The starting design is a nanobody directed at a nuclear transport factor 2 family protein from an unclassified Mycobacterium.

Target sequence: MSTLQNKKVALGFFEAILSGDNESAASMLTDDCEFFFAGDLPLSGRHPAAGGLAIWGSITAAIEGEATFNFGFVTAEEDRVAIEAESFGSSGDVKFNNQYHFLVRVRDGKICQLKEYFDTLHVWEIVNPMFEGMPRAARASNLDEISGSIRR

Starting nanobody: QVQLVESGGRLVQTGGSLRLSCAASGDTSNIILMGWFRQAPGKEREFVAAIRQYSGKTYYADSVAGRFTISRDNAKNTVALQMNSLKPEDTAIYYCAANPSVRIGAEWSYWGQGTQVTVSS

The predicted pose of the binder on its target:
Amino acid sequence: MSTLQNKKVALGFFEAILSGDNESAASMLTDDCEFFFAGDLPLSGRHPAAGGLAIWGSITAAIEGEATFNFGFVTAEEDRVAIEAESFGSSGDVKFNNQYHFLVRVRDGKICQLKEYFDTLHVWEIVNPMFEGMPRAARASNLDEISGSIRR
Amino acid sequence: QVQLVESGGRLVQTGGSLRLSCAASGDTSNIILMGWFRQAPGKEREFVAAIRQYSGKTYYADSVAGRFTISRDNAKNTVALQMNSLKPEDTAIYYCAANPSVRIGAEWSYWGQGTQVTVSS
Repeated sequence: MSTLQNKKVALGFFEAILSGDNESAASMLTDDCEFFFAGDLPLSGRHPAAGGLAIWGSITAAIEGEATFNFGFVTAEEDRVAIEAESFGSSGDVKFNNQYHFLVRVRDGKICQLKEYFDTLHVWEIVNPMFEGMPRAARASNLDEISGSIRR
Repeated sequence: QVQLVESGGRLVQTGGSLRLSCAASGDTSNIILMGWFRQAPGKEREFVAAIRQYSGKTYYADSVAGRFTISRDNAKNTVALQMNSLKPEDTAIYYCAANPSVRIGAEWSYWGQGTQVTVSS
């Protein structure tokens, strides 16, 4: 599968999610798709795709007003697509401006893994009440556990 | 960087038709929206039409809905604006624009140089 097609799958998924087209977005994921959120927030760690999507929905609901996403550089090699992005908007009287790096893996024209690297302190500052009572997932201990990207 | 080049602007008579084209070059992978804006003399630039690059969903200003059609050609990395039933008030410089964001109302990042459309009475 070409890197150009992999880029189209990855960006098409984000277009669908950000447009609220949840049916199209879900159809672009493999049945075994996993999301990974970097850092040490209660939401951080590995999730089934449905769990990851629910987390995104909860964060969106916790942010009052609208946030916008802009995509930066997109790089692809083999089965991976790396995407720079930023968001900005407001929550109450605090400005929200976060930077993201997504690493997306594509298998057979669908996303099988999505890793989100982001400014966790900024997320905490904006939506920390969302985390009250939320149990912490056990952190993955290495990249092999997360994605199998380092051989032993 | 994305670069946009418009073509197709000319003089046409009222009721006529015209097709504008916009060729995008450079790294367009992050471009989510492409569209057209126009600016008449003495007026502010206004939105005309947009198309989402991955879903193909289209959007139109009320003033052109039903008369203009935006389309894309993925093979040539181009976007076109078919303008039918042209009126003198459609006279303007038409700008192609592109954006790495899904929101139409957001500020757009890339602009072409513009192409003049003049509709005579």

Every structure and outcome here comes from computation, and no affinity has been measured. Residues are numbered sequentially along each chain, without an antibody numbering scheme.

The nanobody spans a helical surface of the target (K7 to S19) and a neighbouring stretch of strand (T68 to V74). Its CDR2 residues R52, Y54 and S55 gather around target E15 on the helical side. CDR3, from P100 to R103, follows the strand while reaching across to the helix, and CDR1 touches both through S29, N30 and I32. Each mutant carries substitutions in the nanobody and is compared with the template, the best design so far.

## Mutant 1

Q: What do I32W, Y54H and S101G do to the starting design?

A: They are predicted to weaken binding greatly, and no reliable pose emerges. In the template, I32 rests on target E15 and F71, Y54 covers the helix, and S101 hydrogen-bonds to the strand. Tryptophan may crowd its site, histidine offers a smaller ring, and glycine has no hydroxyl.

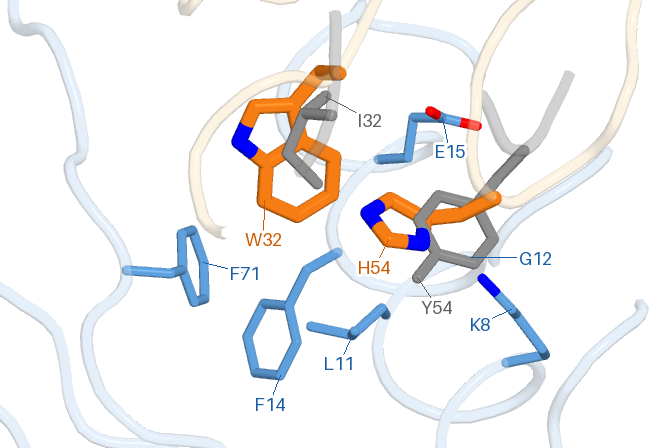
Y54H and I32W near target L11, E15 and F71, with old side chains gray, new ones orange and target residues blue. Here and below, any dashes link polar atoms that lie close in one sampled model; the description keeps to bonds found in a majority of the models.

## Mutant 2

Q: How does the CDR2 pair Y54A and S55T fare?

A: It scores far below the template, with no dependable placement. Y54 normally lies against target K8, L11, G12 and E15, a surface alanine is too small to cover. Threonine could preserve S55's hydrogen bonds to E15, though its branch might interfere.

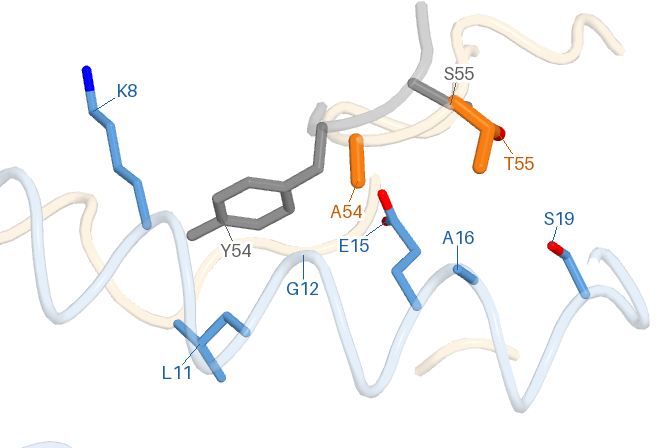
Y54A and S55T beside target K8, L11, G12, E15 and S19.

## Mutant 3

Q: What follows from N30A, R52N and R103Y?

A: By the model, this mutant is much less likely to bind, and its position is uncertain. Three polar links are at stake: N30 to the backbone of target F71 and G72, R52 to target S19, and R103's salt bridge to target E66. Their separate costs cannot be told apart.

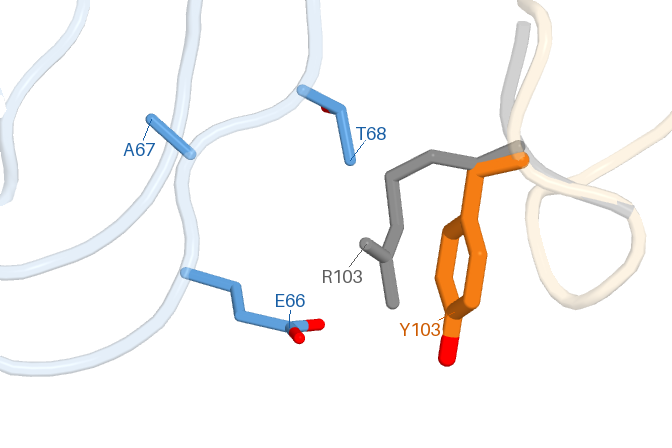
R103Y, laid onto the template's pose, near target E66, A67 and T68.

## Mutant 4

Q: What is the effect of Y54W with R103E?

A: Predicted binding is far weaker, with no trustworthy pose. Tryptophan may be too broad for tyrosine's place on the helix. Glutamate at 103 cannot form the template's salt bridge with target E66, though that need not be the cause.

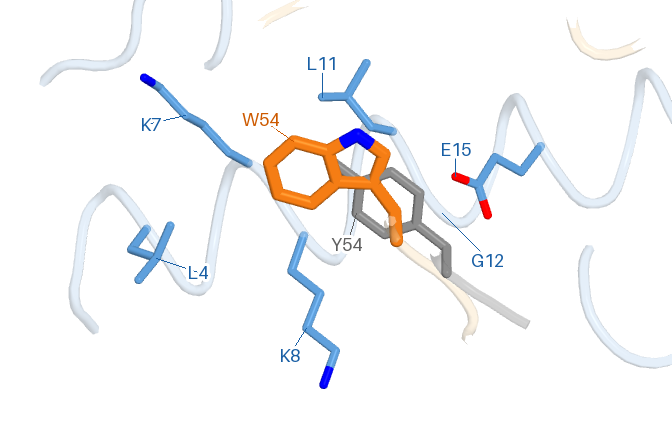
Y54W against target K7, K8, L11, G12 and E15.

## Mutant 5

Q: Where do N30F and Y54G leave the design?

A: It scores far below the template and finds no settled pose. Phenylalanine cannot reproduce the hydrogen bonds from N30's amide to the target backbone, while glycine removes the ring that lies over target G12.

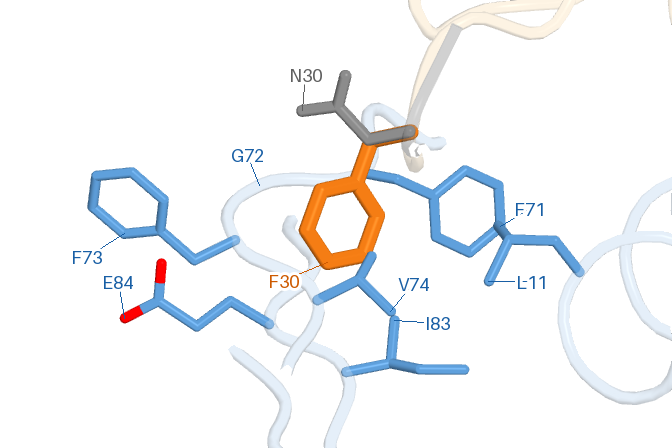
N30F, laid onto the template's pose, near target F71, G72 and V74.

## Mutant 6

Q: How do P100V, R103N and A106S in CDR3 compare?

A: They are predicted to strengthen binding, and all three enter the template. V100 keeps the backbone-to-backbone hydrogen bond with target F71 but packs against N70 instead of F71. N103 stays on target T68 and gives up the E66 salt bridge, so that bridge appears dispensable. S106 grazes T68, where alanine had no lasting contact. Valine may suit a strand-like backbone better than proline, but its contribution is not isolated.

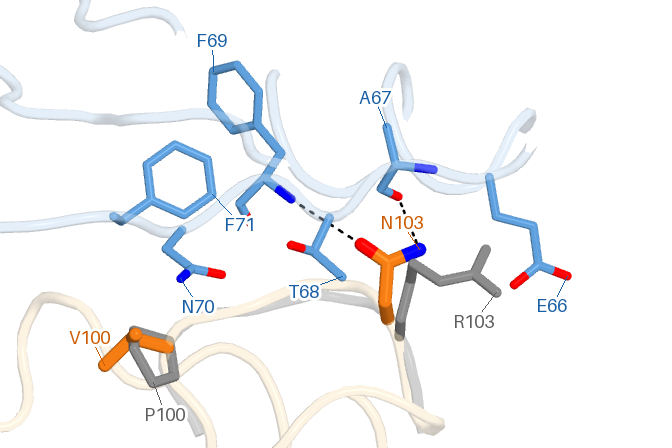
R103N and P100V along target E66, T68, N70 and F71.

## Mutant 7

Q: What happens with N30S, V102A and E107R?

A: The mutant is predicted to bind much more weakly and cannot be placed with confidence. Serine may be too short for N30's backbone partners, and alanine would cover less of target E15 and L18 than V102 does. E107 has no stable target contact, so contacts say little about its charge reversal.

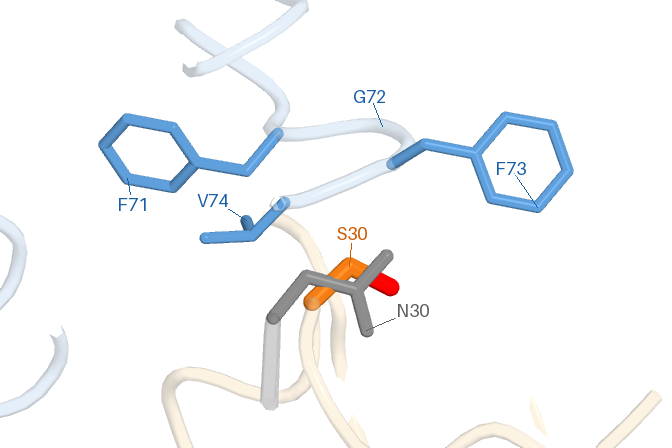
N30S beside target F71, G72, F73 and V74.

## Mutant 8

Q: How does the model treat Y54W, V100S and V102A?

A: It finds the mutant far less likely to bind, with no clear pose. Shrinking both valines probably reduces packing against target N70, E15 and L18. Y54W and V102A have each appeared in another poor mutant, but never alone.

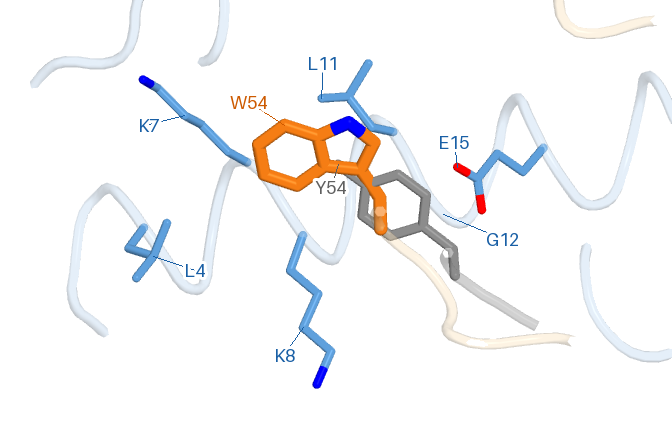
Y54W next to target K8, L11, G12 and E15.

## Mutant 9

Q: What comes of Y54F, S101N and N103P?

A: They score far below the template, leaving the pose unresolved. Phenylalanine keeps Y54's ring and loses only its hydroxyl. Asparagine may not fit where S101 bonds to target F69 and N70, and proline could bend the loop beside target T68.

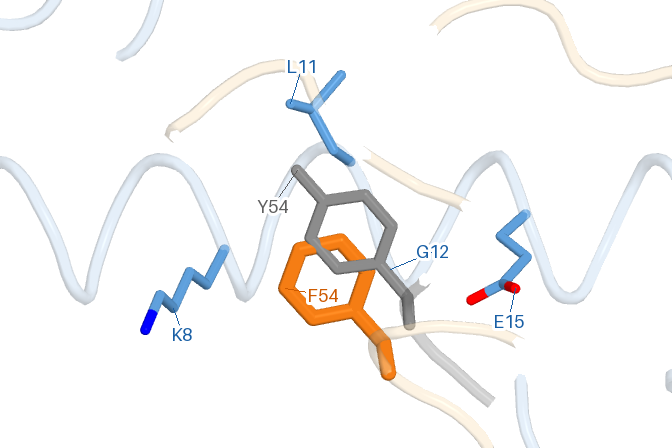
Y54F over target K8, L11, G12 and E15.

## Mutant 10

Q: What do S101T and N103D change?

A: Predicted binding is about the same, and the template stays. T101 retains the hydrogen bond to target F69's backbone, while packing replaces the bond to N70. D103 no longer holds contact with target T68. This suggests that a small hydroxyl side chain suffices at 101 and that position 103 has some latitude.

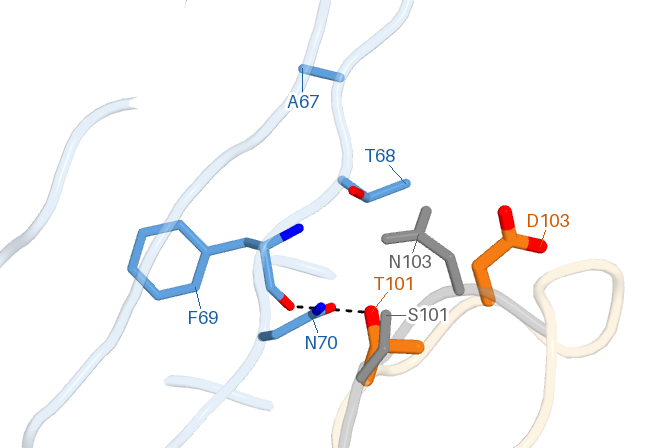
S101T and N103D near target T68, F69 and N70.

## Mutant 11

Q: How do N30Y, I32P and V100I turn out?

A: They are predicted to weaken binding sharply, and no convincing pose remains. Tyrosine puts a bulky ring where N30 fits against target F71 and G72. Proline may distort CDR1 where I32 meets target E15 and F71. V100I adds just one carbon, whose effect is hidden among the others.

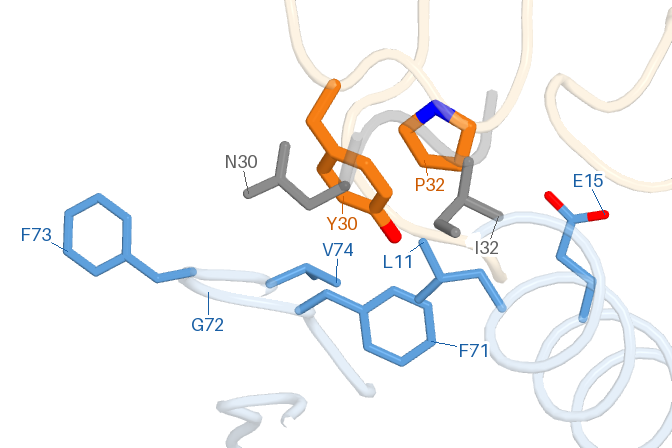
N30Y and I32P facing target E15, F71 and G72.

## Mutant 12

Q: What is the result of I32M with Q53W?

A: This mutant is predicted to bind more tightly and becomes the template. M32 keeps isoleucine's contacts with target E15 and F71 and adds L11, plausibly because its flexible chain reaches further between helix and strand. W53 makes the same backbone hydrogen bond to E15 as Q53, so contacts reveal no role for its ring. Nanobody R52 also gains packing against target S19. Neither substitution is tested alone.

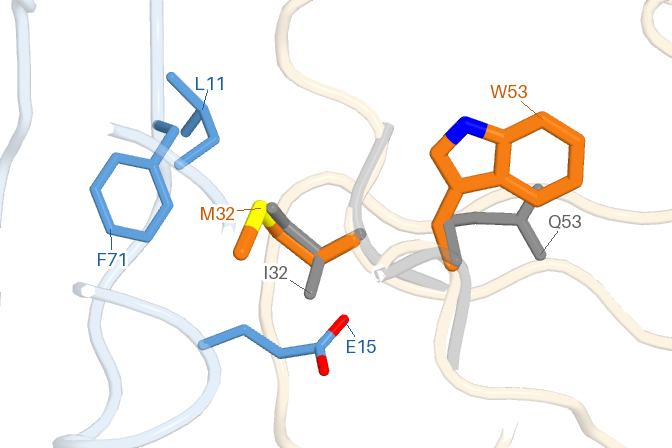
I32M and Q53W with target L11, E15 and F71.

## Mutant 13

Q: How do S29A, N30R and S101A perform?

A: They score far below the template. A29 still touches target V74 but loses the hydrogen bond to K7. R30 packs against target F71 and G72, yet bonds only to F71's backbone. A101 merely brushes target F69 and N70, without serine's bond to F69. Three hydrogen bonds disappear while much of the packing survives, suggesting that these bonds matter collectively.

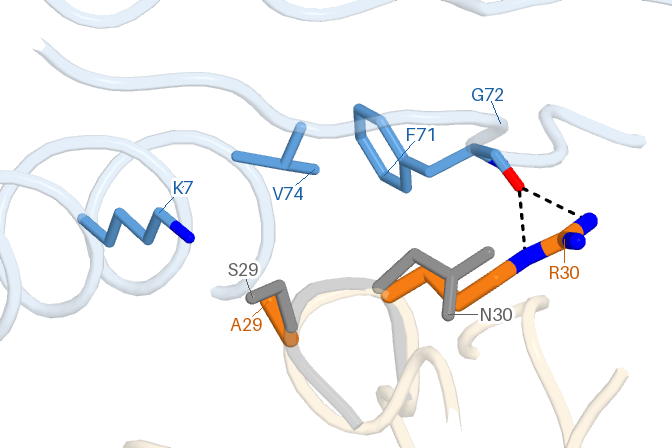
N30R and S29A near target K7, F71, G72 and V74.

## Mutant 14

Q: What do N30I, Y54P and V102L bring?

A: The mutant is much less likely to bind, by the model, and has no reliable pose. Isoleucine lacks N30's amide. Proline removes Y54's ring and the backbone NH that probably bonds to target E15. Leucine reshapes the side chain that meets target L18, with unknown effect.

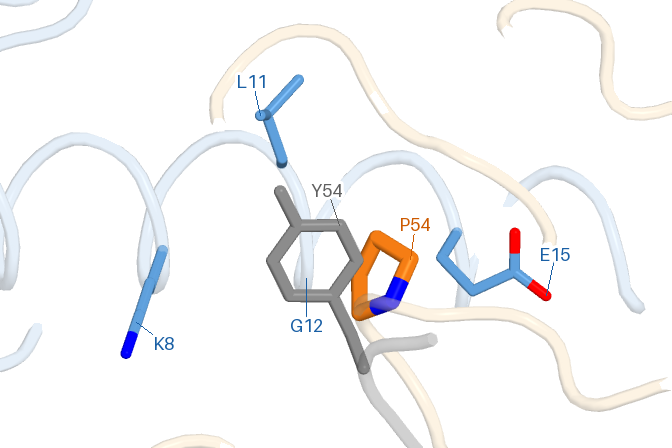
Y54P beside target K8, L11, G12 and E15.

## Mutant 15

Q: How does N30E combined with S55G fare?

A: Predicted binding is far weaker, and the placement is uncertain. Unlike N30, glutamate cannot donate side-chain hydrogen bonds to the target's backbone carbonyls. Glycine removes the hydroxyl that S55 offers target E15, so both sides of the interface may loosen.

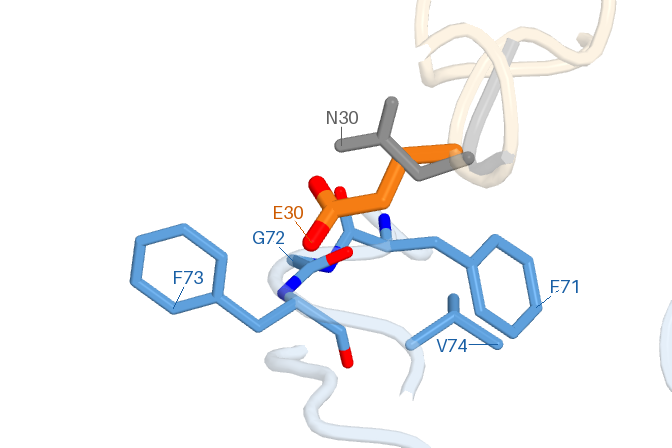
N30E, laid onto the template's pose, near target F71, G72 and V74.

## Mutant 16

Q: What follows from Y54F, S55I and S101E?

A: They score far below the template, without a dependable pose. Isoleucine cannot replace S55's side-chain bond to target E15, and glutamate is a poor stand-in for S101's hydroxyl at the target F69 backbone. These changes could explain the drop whether or not Y54F is tolerated.

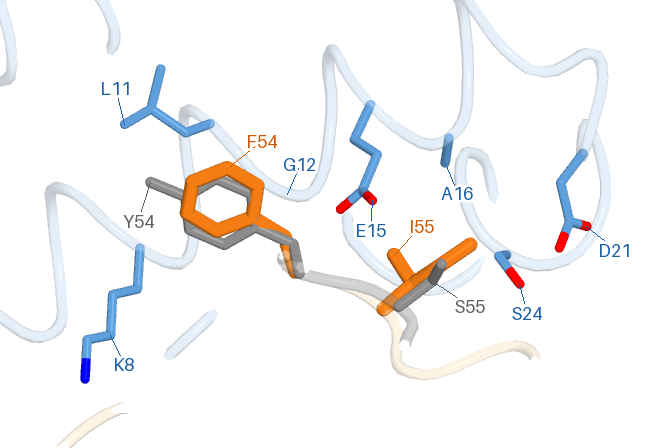
Y54F and S55I near target L11, G12, E15 and A16.

## Mutant 17

Q: What is the effect of S29D, V100P and G105R?

A: They are predicted to weaken binding. D29 keeps target V74 and forms a salt bridge with K7, while R105 makes another with target E66, where glycine had no steady contact. The restored P100 keeps the backbone bond to target F71 but lacks valine's packing on N70, and nanobody M32 loses target L11. The new charge pairs, perhaps exposed to water, seem not to repay the lost packing.

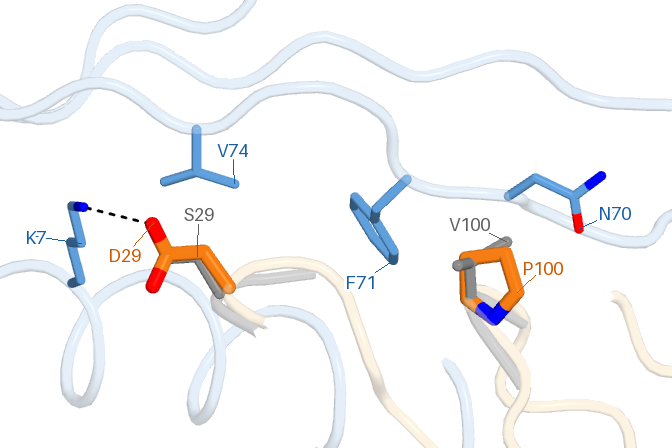
S29D and V100P with target K7, N70, F71 and V74.

## The final design

Mutant 12 is the best overall, carrying I32M, Q53W, P100V, R103N and A106S. It scores far above the starting design, and its interface is predicted with confidence.

Final nanobody: QVQLVESGGRLVQTGGSLRLSCAASGDTSNIMLMGWFRQAPGKEREFVAAIRWYSGKTYYADSVAGRFTISRDNAKNTVALQMNSLKPEDTAIYYCAANVSVNIGSEWSYWGQGTQVTVSS

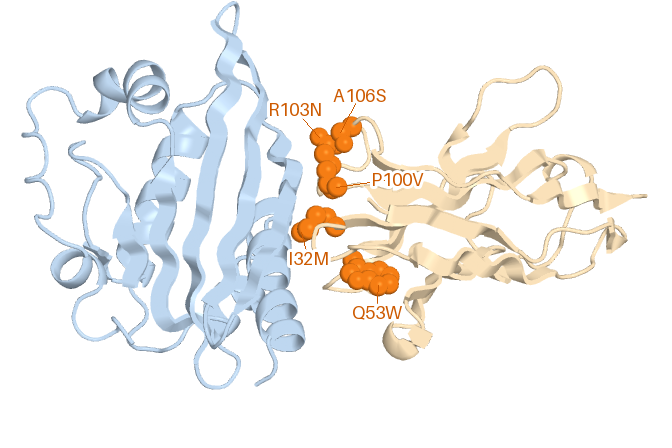
The final complex, with the target pale blue, the nanobody pale orange and side chains that differ from the start as orange spheres.

## What this target wants

On the helical side, the predictions favor surrounding target E15 with hydrogen bonds from the nanobody's backbone at 53 to 55 and the hydroxyl of S55. Y54 supplies a ring across target K8, L11, G12 and E15, R52 a long side chain reaching S19, and V102 a compact hydrophobic contact with L18. A flexible hydrophobic residue at 32, methionine here, links target L11 to F71.

Along the strand, they favor pairing with the target's backbone: an amide at nanobody position 30 for F71 and G72, the main chain of V100 for F71, and serine or threonine at 101 for F69. S29 adds a hydrogen bond to target K7, while position 103 appears more forgiving.

The predictions argue against stripping these small polar groups or trading packing for salt bridges. Every mutant that replaces N30, Y54, S55 or V102 scores far below its template. Each also carries other substitutions, so keeping those four is a cautious reading, with no single one shown to be essential.